User: The target is a DUF7290 domain-containing protein, possibly just one domain of it.

Target sequence: MMSLKLHSMKNIITLNLDDERLIFLTVTDKNIEIANGPKTYCCPVKNWKRVTFLTLAERLKDIKLDLDVKDVQYIKNLIGYKLLR

Starting binder sequence: SNGPVAIEAKQSKDGTLIINVRSKVDKNLIVAALYRNKDGKLVFEAKTVPKRGTSSVTVKLDDSMETVTILVVAKPPKGEPKVVAEAVATIKKR

A model of the two together, with the target as the first chain:
Amino acid sequence: MMSLKLHSMKNIITLNLDDERLIFLTVTDKNIEIANGPKTYCCPVKNWKRVTFLTLAERLKDIKLDLDVKDVQYIKNLIGYKLLR
Amino acid sequence: SNGPVAIEAKQSKDGTLIINVRSKVDKNLIVAALYRNKDGKLVFEAKTVPKRGTSSVTVKLDDSMETVTILVVAKPPKGEPKVVAEAVATIKKR
Repeated sequence: MMSLKLHSMKNIITLNLDDERLIFLTVTDKNIEIANGPKTYCCPVKNWKRVTFLTLAERLKDIKLDLDVKDVQYIKNLIGYKLLR
Repeated sequence: SNGPVAIEAKQSKDGTLIINVRSKVDKNLIVAALYRNKDGKLVFEAKTVPKRGTSSVTVKLDDSMETVTILVVAKPPKGEPKVVAEAVATIKKR
């Protein structure tokens, strides 16, 4: 049995969606990731400007997040906000 | 430790990380273990922590895992989920 060193991680954002499902969003200098359990959408920051609302909606469906328009727009806006920082 | 939510994580010899959460909080919480998989993508496993109770999450480790982030989250009836406890386990290689 080995001891663990504990420290905090500060770039992870938790989101509660319509059905009380929990997902995690992370925005770093290099990558944007949206995790739905074992399924994750990853987009390099440099590619984000080409991601439209419709493209994001399709990629979220690929990770089993079939969200309504309002939720997809909320996620897109949140990512945009985090990138300006 | 002395807070309303305590996290303990132990790496066992059989290649697993065992995460134990004890809650003194009078509502259900969620414990999530987040890590990067073999493809380098952030993924998670999650389980309910019963109100005023305990829960255990076991993560099967592989060579690609360097850390596992542990978040304990409260979901209020209204508003965004709140992280009420967090820890990071650094995985030791053999």

All structures and outcomes here are model predictions, untested by experiment.

The binder's L71, on strand 6, rests against the target's F24. Assume L71->R were introduced. Is binding predicted to drop?

Reply: No, it's predicted to rise sharply, making this the best design so far. R71 hydrogen-bonds to the target's T14 and the backbone of M9 and I12, and lies against I12. Binder K78 also gains a salt bridge with target D71, and binder G79 a backbone hydrogen bond with target N16, though some contacts with target L22 go. Arginine's length probably lets it reach polar partners that leucine cannot use.

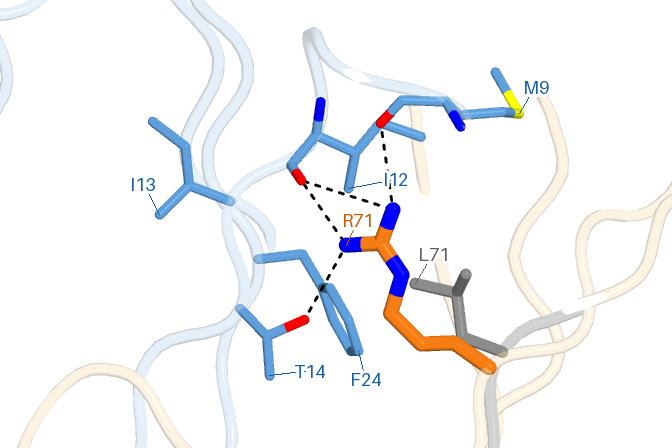
L71->R near target M9, I12, T14 and F24, with the old side chain gray, the new one orange and target residues blue. Each close-up shows one of several predicted models, with close polar atoms joined by dashes; the discussion ignores those that don't recur across predictions.

User: With R71 kept, binder loop residue E80 touches the target's I13. Does E80->Y make the binder less sticky?

Reply: Yes, it's predicted to be less sticky, so E80 stays. The tyrosine contacts target I13, L15 and L78. A ring among hydrophobic side chains looks attractive, and these contacts don't explain the loss.

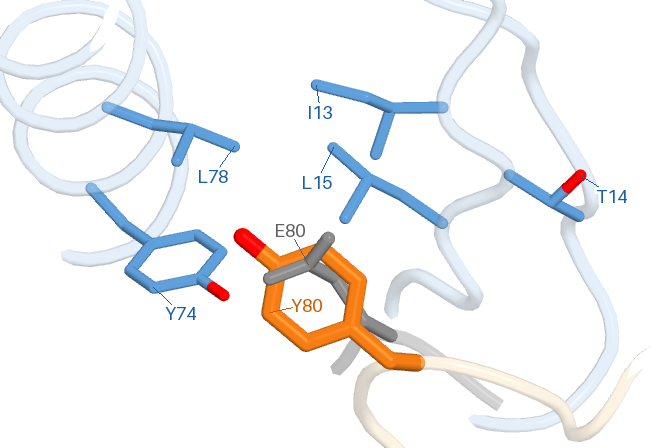
E80->Y beside target I13, L15, Y74 and L78.

User: On binder strand 4, L42 touches target I12, and its backbone hydrogen-bonds to target E33 and T40. Is the binder improved by L42->K?

Reply: It appears not; predicted binding worsens greatly, and no reliable bound arrangement emerges. Lysine has the same backbone groups, so the likely problem is putting a charge where leucine fitted into nonpolar surroundings.

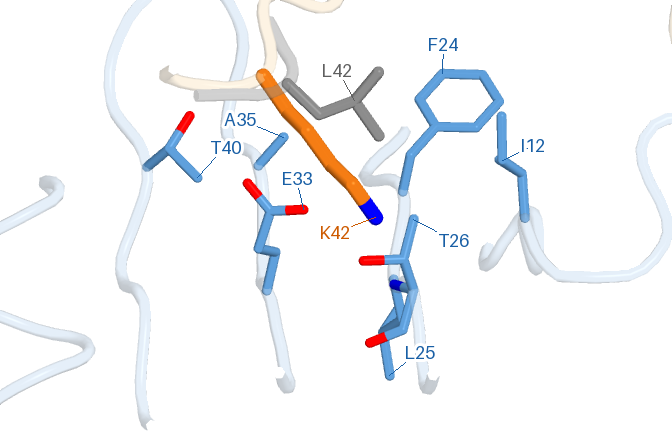
L42->K overlaid on the earlier design's pose, near target I12, F24, E33 and T40.

User: The binder's A32, on strand 3, sits against the target's F24. Would you label A32->M a gain, a loss or neutral for binding?

Reply: A large predicted loss, with the binder's placement left uncertain. Methionine is hydrophobic but much longer than alanine, and the space next to the target's ring probably cannot hold it.

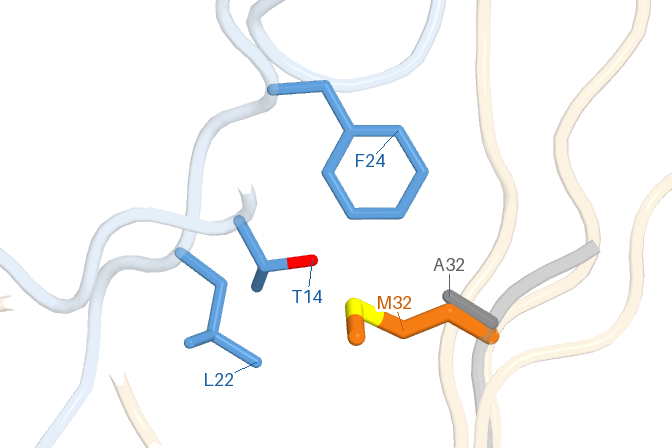
A32->M with target T14, L22 and F24.

User: E86, on binder strand 7, hydrogen-bonds to the backbone of target M9. Assume E86->K were introduced. Is binding predicted to drop?

Reply: Yes, it's predicted to drop. K86 finds no lasting partner, and binder R71 loses its hydrogen bonds to target M9 and T14. Lysine cannot accept a hydrogen bond as glutamate does, and the reversed charge may also unsettle the arginine.

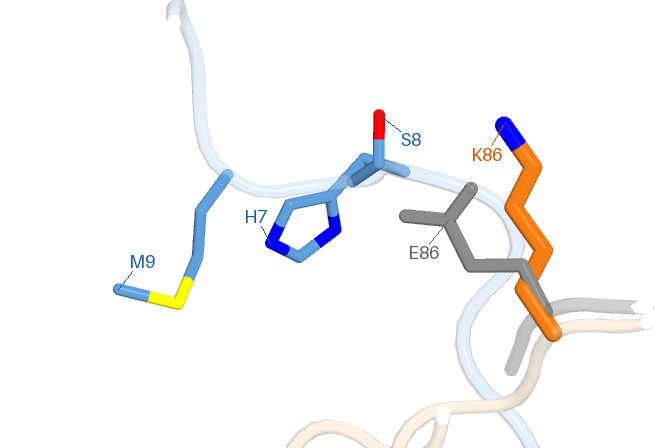
E86->K near target H7, S8 and M9.

User: The binder's L34, on strand 3, also leans on target F24. With the L34->Q variant, does the binder become less sticky?

Reply: Yes, much less sticky in the predictions, which no longer settle on a complex. Glutamine's polar amide is probably a poor substitute for leucine's hydrocarbon branches against an aromatic ring.

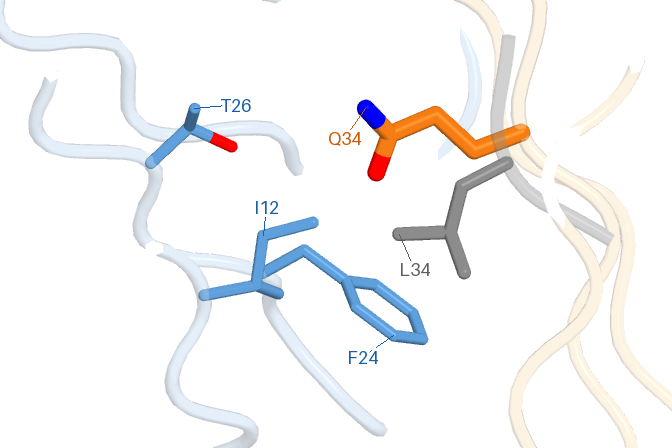
L34->Q beside target I12, F24 and T26.

User: Binder loop residue P81 lies along target T14, L15 and N16. Is the binder improved by P81->E?

Reply: It appears not; predicted binding worsens. E81 makes a backbone hydrogen bond with target T14, hydrogen-bonds to N16 and touches L22, while binder L42 loses touch with target I12. Proline's rigidity may be worth more to this loop than the added bonds.

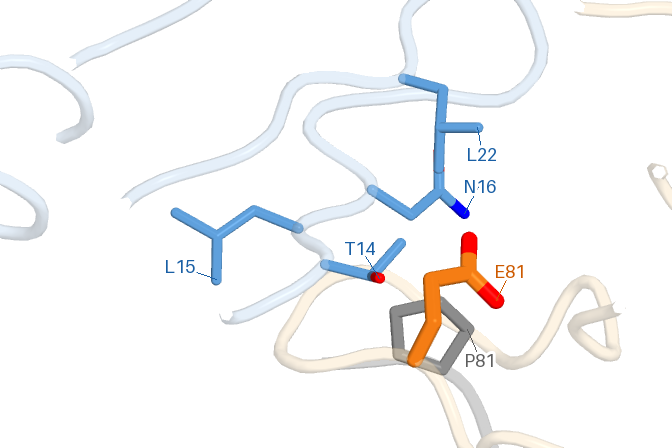
P81->E with target T14, L15, N16 and L22.

User: F44, on binder strand 4, contacts target I23, F24, A35, N36 and G37, and shares a backbone hydrogen bond with G37. Label F44->R as gain, loss or neutral.

Reply: Loss, and the prediction is for a large one, with no dependable docking. The phenyl ring fills a broad, largely nonpolar site, where a flexible, charged arginine probably fits badly and is costly to bury.

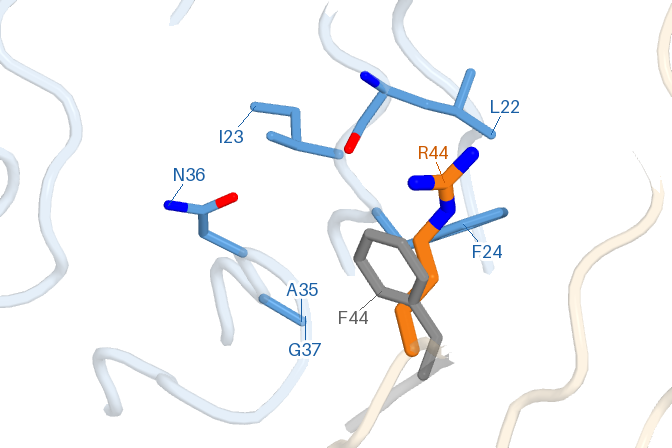
F44->R superimposed on the earlier design's pose, among target I23, F24, A35, N36 and G37.

User: P76, in a binder loop, only grazes target N16. Assume P76->K were introduced. Is binding predicted to drop?

Reply: No, it's predicted to rise substantially, and K76 joins R71 in the best design so far. The lysine forms a salt bridge with target D19. On the binder, A74 gains a backbone hydrogen bond to target N16, V73 meets target T14 and I30 returns to target L22, although L42 parts from target I12. The charge pair likely helps, and removing proline may let the loop settle closer.

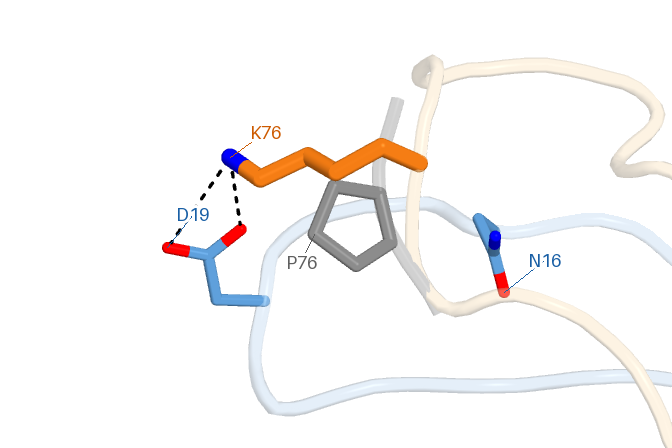
P76->K near target N16 and D19.

User: The binder's V25, in a loop, has no persistent contact with the target. Does adding V25->L make the binder less sticky?

Reply: No, it's predicted to be about equally sticky, so V25 stays. Leucine doesn't engage the target either, which probably explains why this mild swap matters so little.

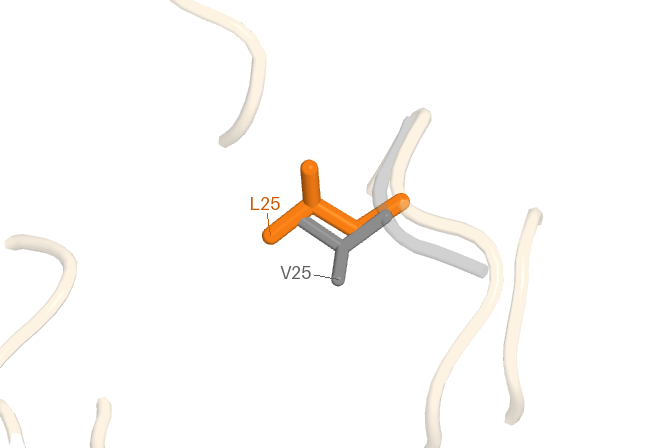
V25->L, with no target residue close enough to be drawn.

User: Back on strand 3, where binder L34 meets target F24, is the design improved by L34->E?

Reply: It appears not; modelled binding is far weaker, and the binder has no trustworthy position on the target. As with glutamine, a hydrophobic partner for the ring is removed, and burying a negative charge probably carries its own penalty.

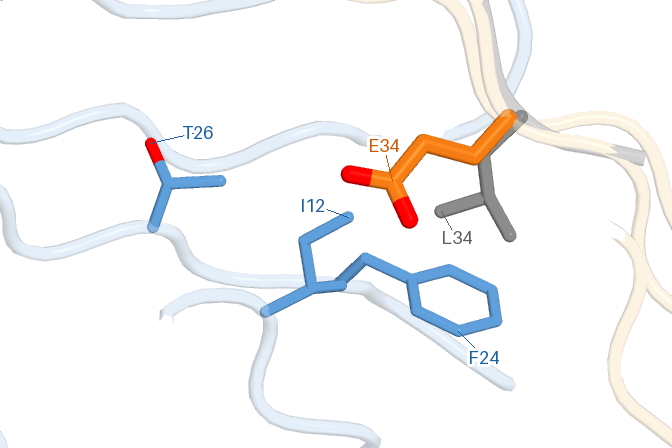
L34->E placed on the earlier design's pose, near target I12, F24 and T26.

User: Binder A32 is still against target F24. Label A32->K as gain, loss or neutral.

Reply: A heavy predicted loss, again without a well-defined complex. Neutral methionine and charged lysine both fare badly here, which suggests that size is their shared problem.

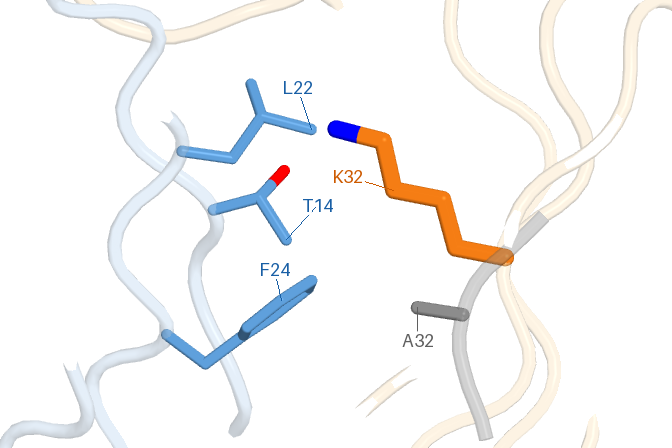
A32->K beside target T14, L22 and F24.

User: On binder strand 7, A89 just brushes target S3 and L4. Assume A89->V were introduced. Is binding predicted to drop?

Reply: No, it's predicted to stay about level, and A89 is retained. Valine makes no consistent contact with the target, so this position seems too peripheral for two extra methyl groups to count.

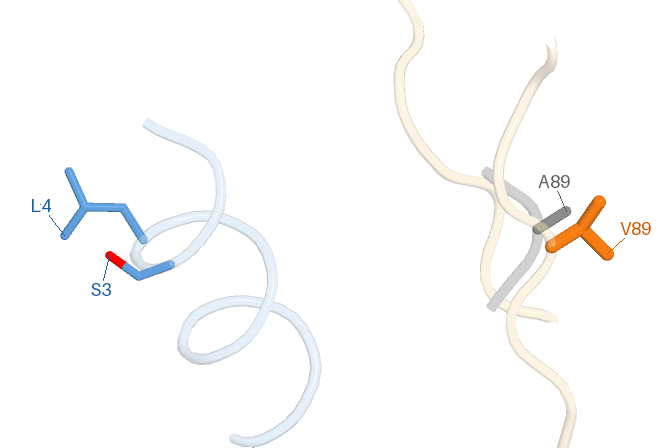
A89->V near target S3 and L4.

User: I30, on binder strand 3, touches target L22. With the I30->L variant, does the binder become less sticky?

Reply: No, predicted stickiness is much the same, and the mutation isn't kept. L30 still touches target L22, while binder F44 gains contact with that residue and binder K41 with target C42. These two hydrophobic isomers seem interchangeable here.

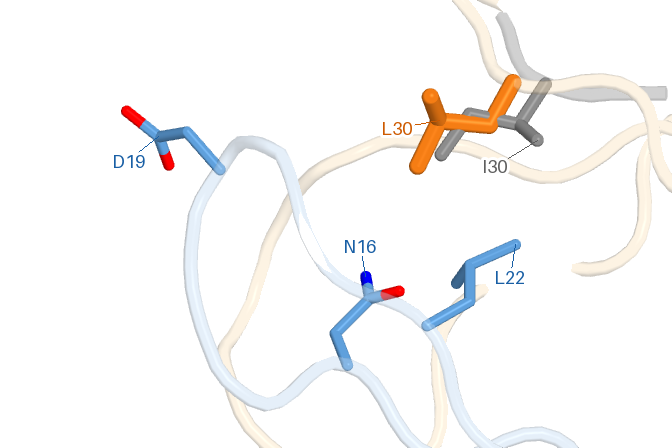
I30->L with target N16, D19 and L22.

User: V88, on binder strand 7, contacts target M9 and shares a backbone hydrogen bond with target K5. Is the binder improved by V88->I?

Reply: It appears not; predicted binding hardly changes, so V88 remains. Isoleucine keeps the contact with target M9, but the bond to K5 no longer appears. Either branched side chain seems adequate, and that bond may contribute little.

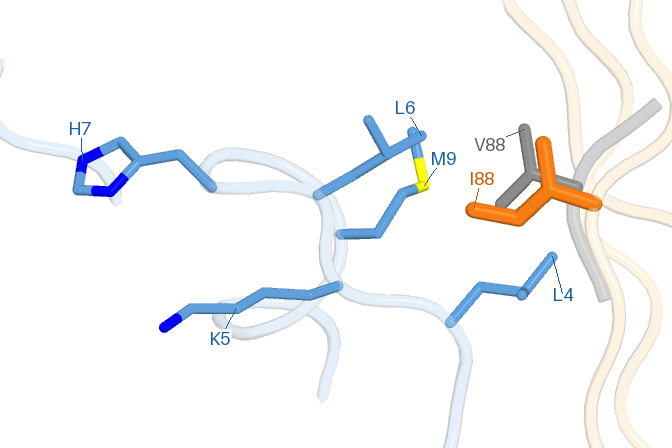
V88->I near target K5, H7 and M9.

User: The binder's K41, on strand 4, lies against target T40. Label K41->E as gain, loss or neutral.

Reply: A predicted loss. E41 still touches target T40, but the neighboring binder L42 loses its backbone hydrogen bond to target E33. Repulsion between the two glutamates may be responsible.

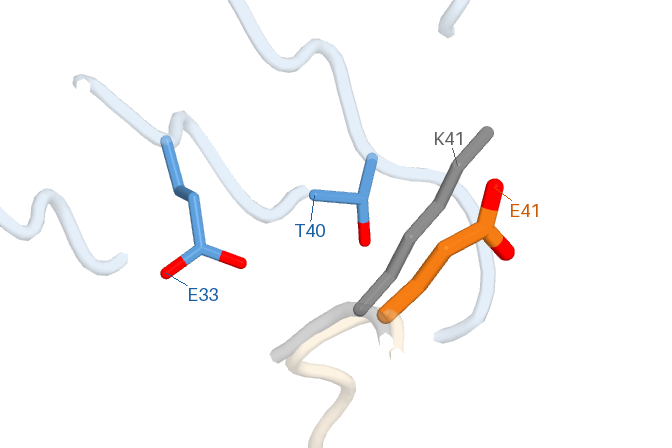
K41->E beside target E33 and T40.

User: Return to binder I30 and its contact with target L22. Assume I30->T were introduced. Is binding predicted to drop?

Reply: No, it's predicted to rise, and T30 is carried into the best design so far. Threonine keeps the contact with target L22, which binder F44 now also reaches. In the binder's loop, K75 hydrogen-bonds to the backbone of target D19, and the backbone of P77 to target N16. Since leucine changes little, threonine's smaller size or polarity may be what helps the loop settle.

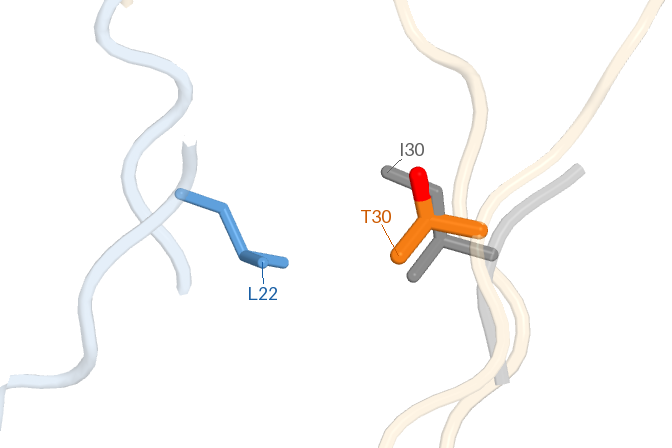
I30->T next to target L22.

User: Binder loop residue K76 has a salt bridge with target D19. Does K76->R make this design less sticky?

Reply: No, it's expected to be about as sticky, so K76 stays. Arginine forms the same salt bridge, suggesting that a long, positive side chain matters more than which one it is.

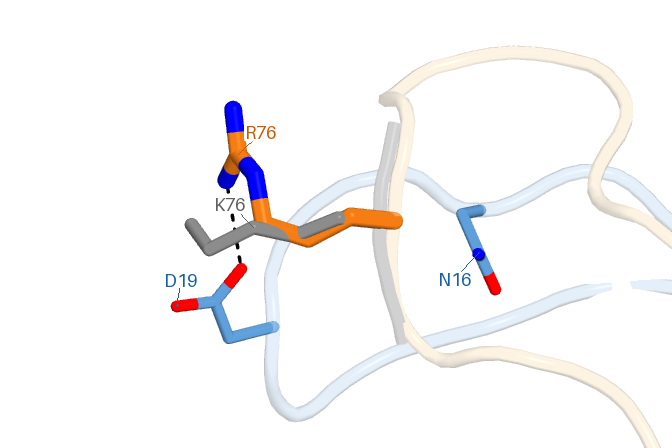
K76->R near target N16 and D19.

User: On strand 3, binder L34 still rests against target F24. Is the binder improved by L34->P?

Reply: It appears not; predicted binding falls steeply. P34 touches target F24 and I12, but binder T30, T69 and R71 lose their nonpolar contacts with target L22, M9 and I12, respectively. Proline lacks a backbone NH and probably distorts the strand. Together with glutamine and glutamate, it suggests this position needs both a hydrophobic side chain and regular strand geometry.

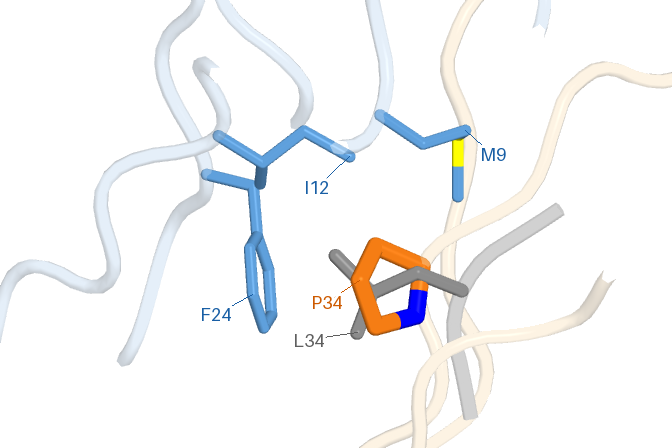
L34->P with target M9, I12 and F24.

User: Which design is best overall, and what does this target want from a binder?

Reply: The best carries L71->R, P76->K and I30->T. It is predicted to bind far better than the starting design, with a confidently modelled interface.

Final binder sequence: SNGPVAIEAKQSKDGTLIINVRSKVDKNLTVAALYRNKDGKLVFEAKTVPKRGTSSVTVKLDDSMETVTIRVVAKKPKGEPKVVAEAVATIKKR

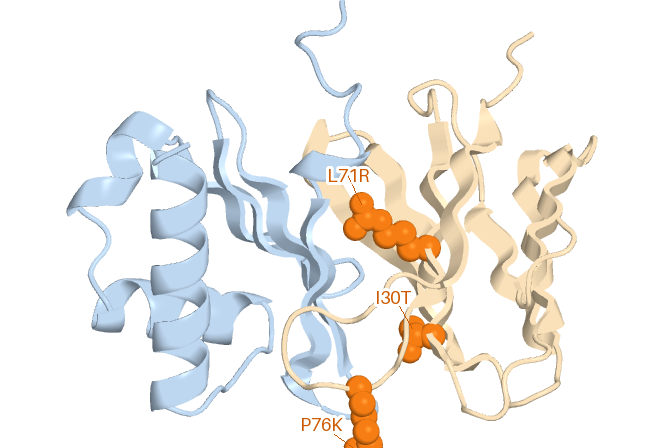
The whole final complex, with the target pale blue, the binder pale orange and side chains that differ from the start as orange spheres.

The predictions favor a closely fitted hydrophobic center around target F24, with a tiny alanine at binder position 32, leucine at 34 and an aromatic ring at 44. Alongside these, they favor leucine at binder position 42, whose backbone bonds to target E33 and T40.

Around that center, they favor polar side chains with well-placed partners. Arginine at binder position 71 reaches target T14 and the backbone of M9 and I12, while lysine or arginine at 76 pairs with target D19 as the surrounding loop bonds to target N16. Threonine at binder position 30 is preferred to isoleucine or leucine beside target L22. Conservative swaps at binder positions 25, 88 and 89 make little predicted difference.

The predictions argue against bulk at binder position 32, charge at 34, 42 or 44, glutamine or proline at 34, and charge reversal at 41 or 86. They also prefer the binder's E80 and P81 to tyrosine and glutamate, respectively, even though those replacements add contacts with the target.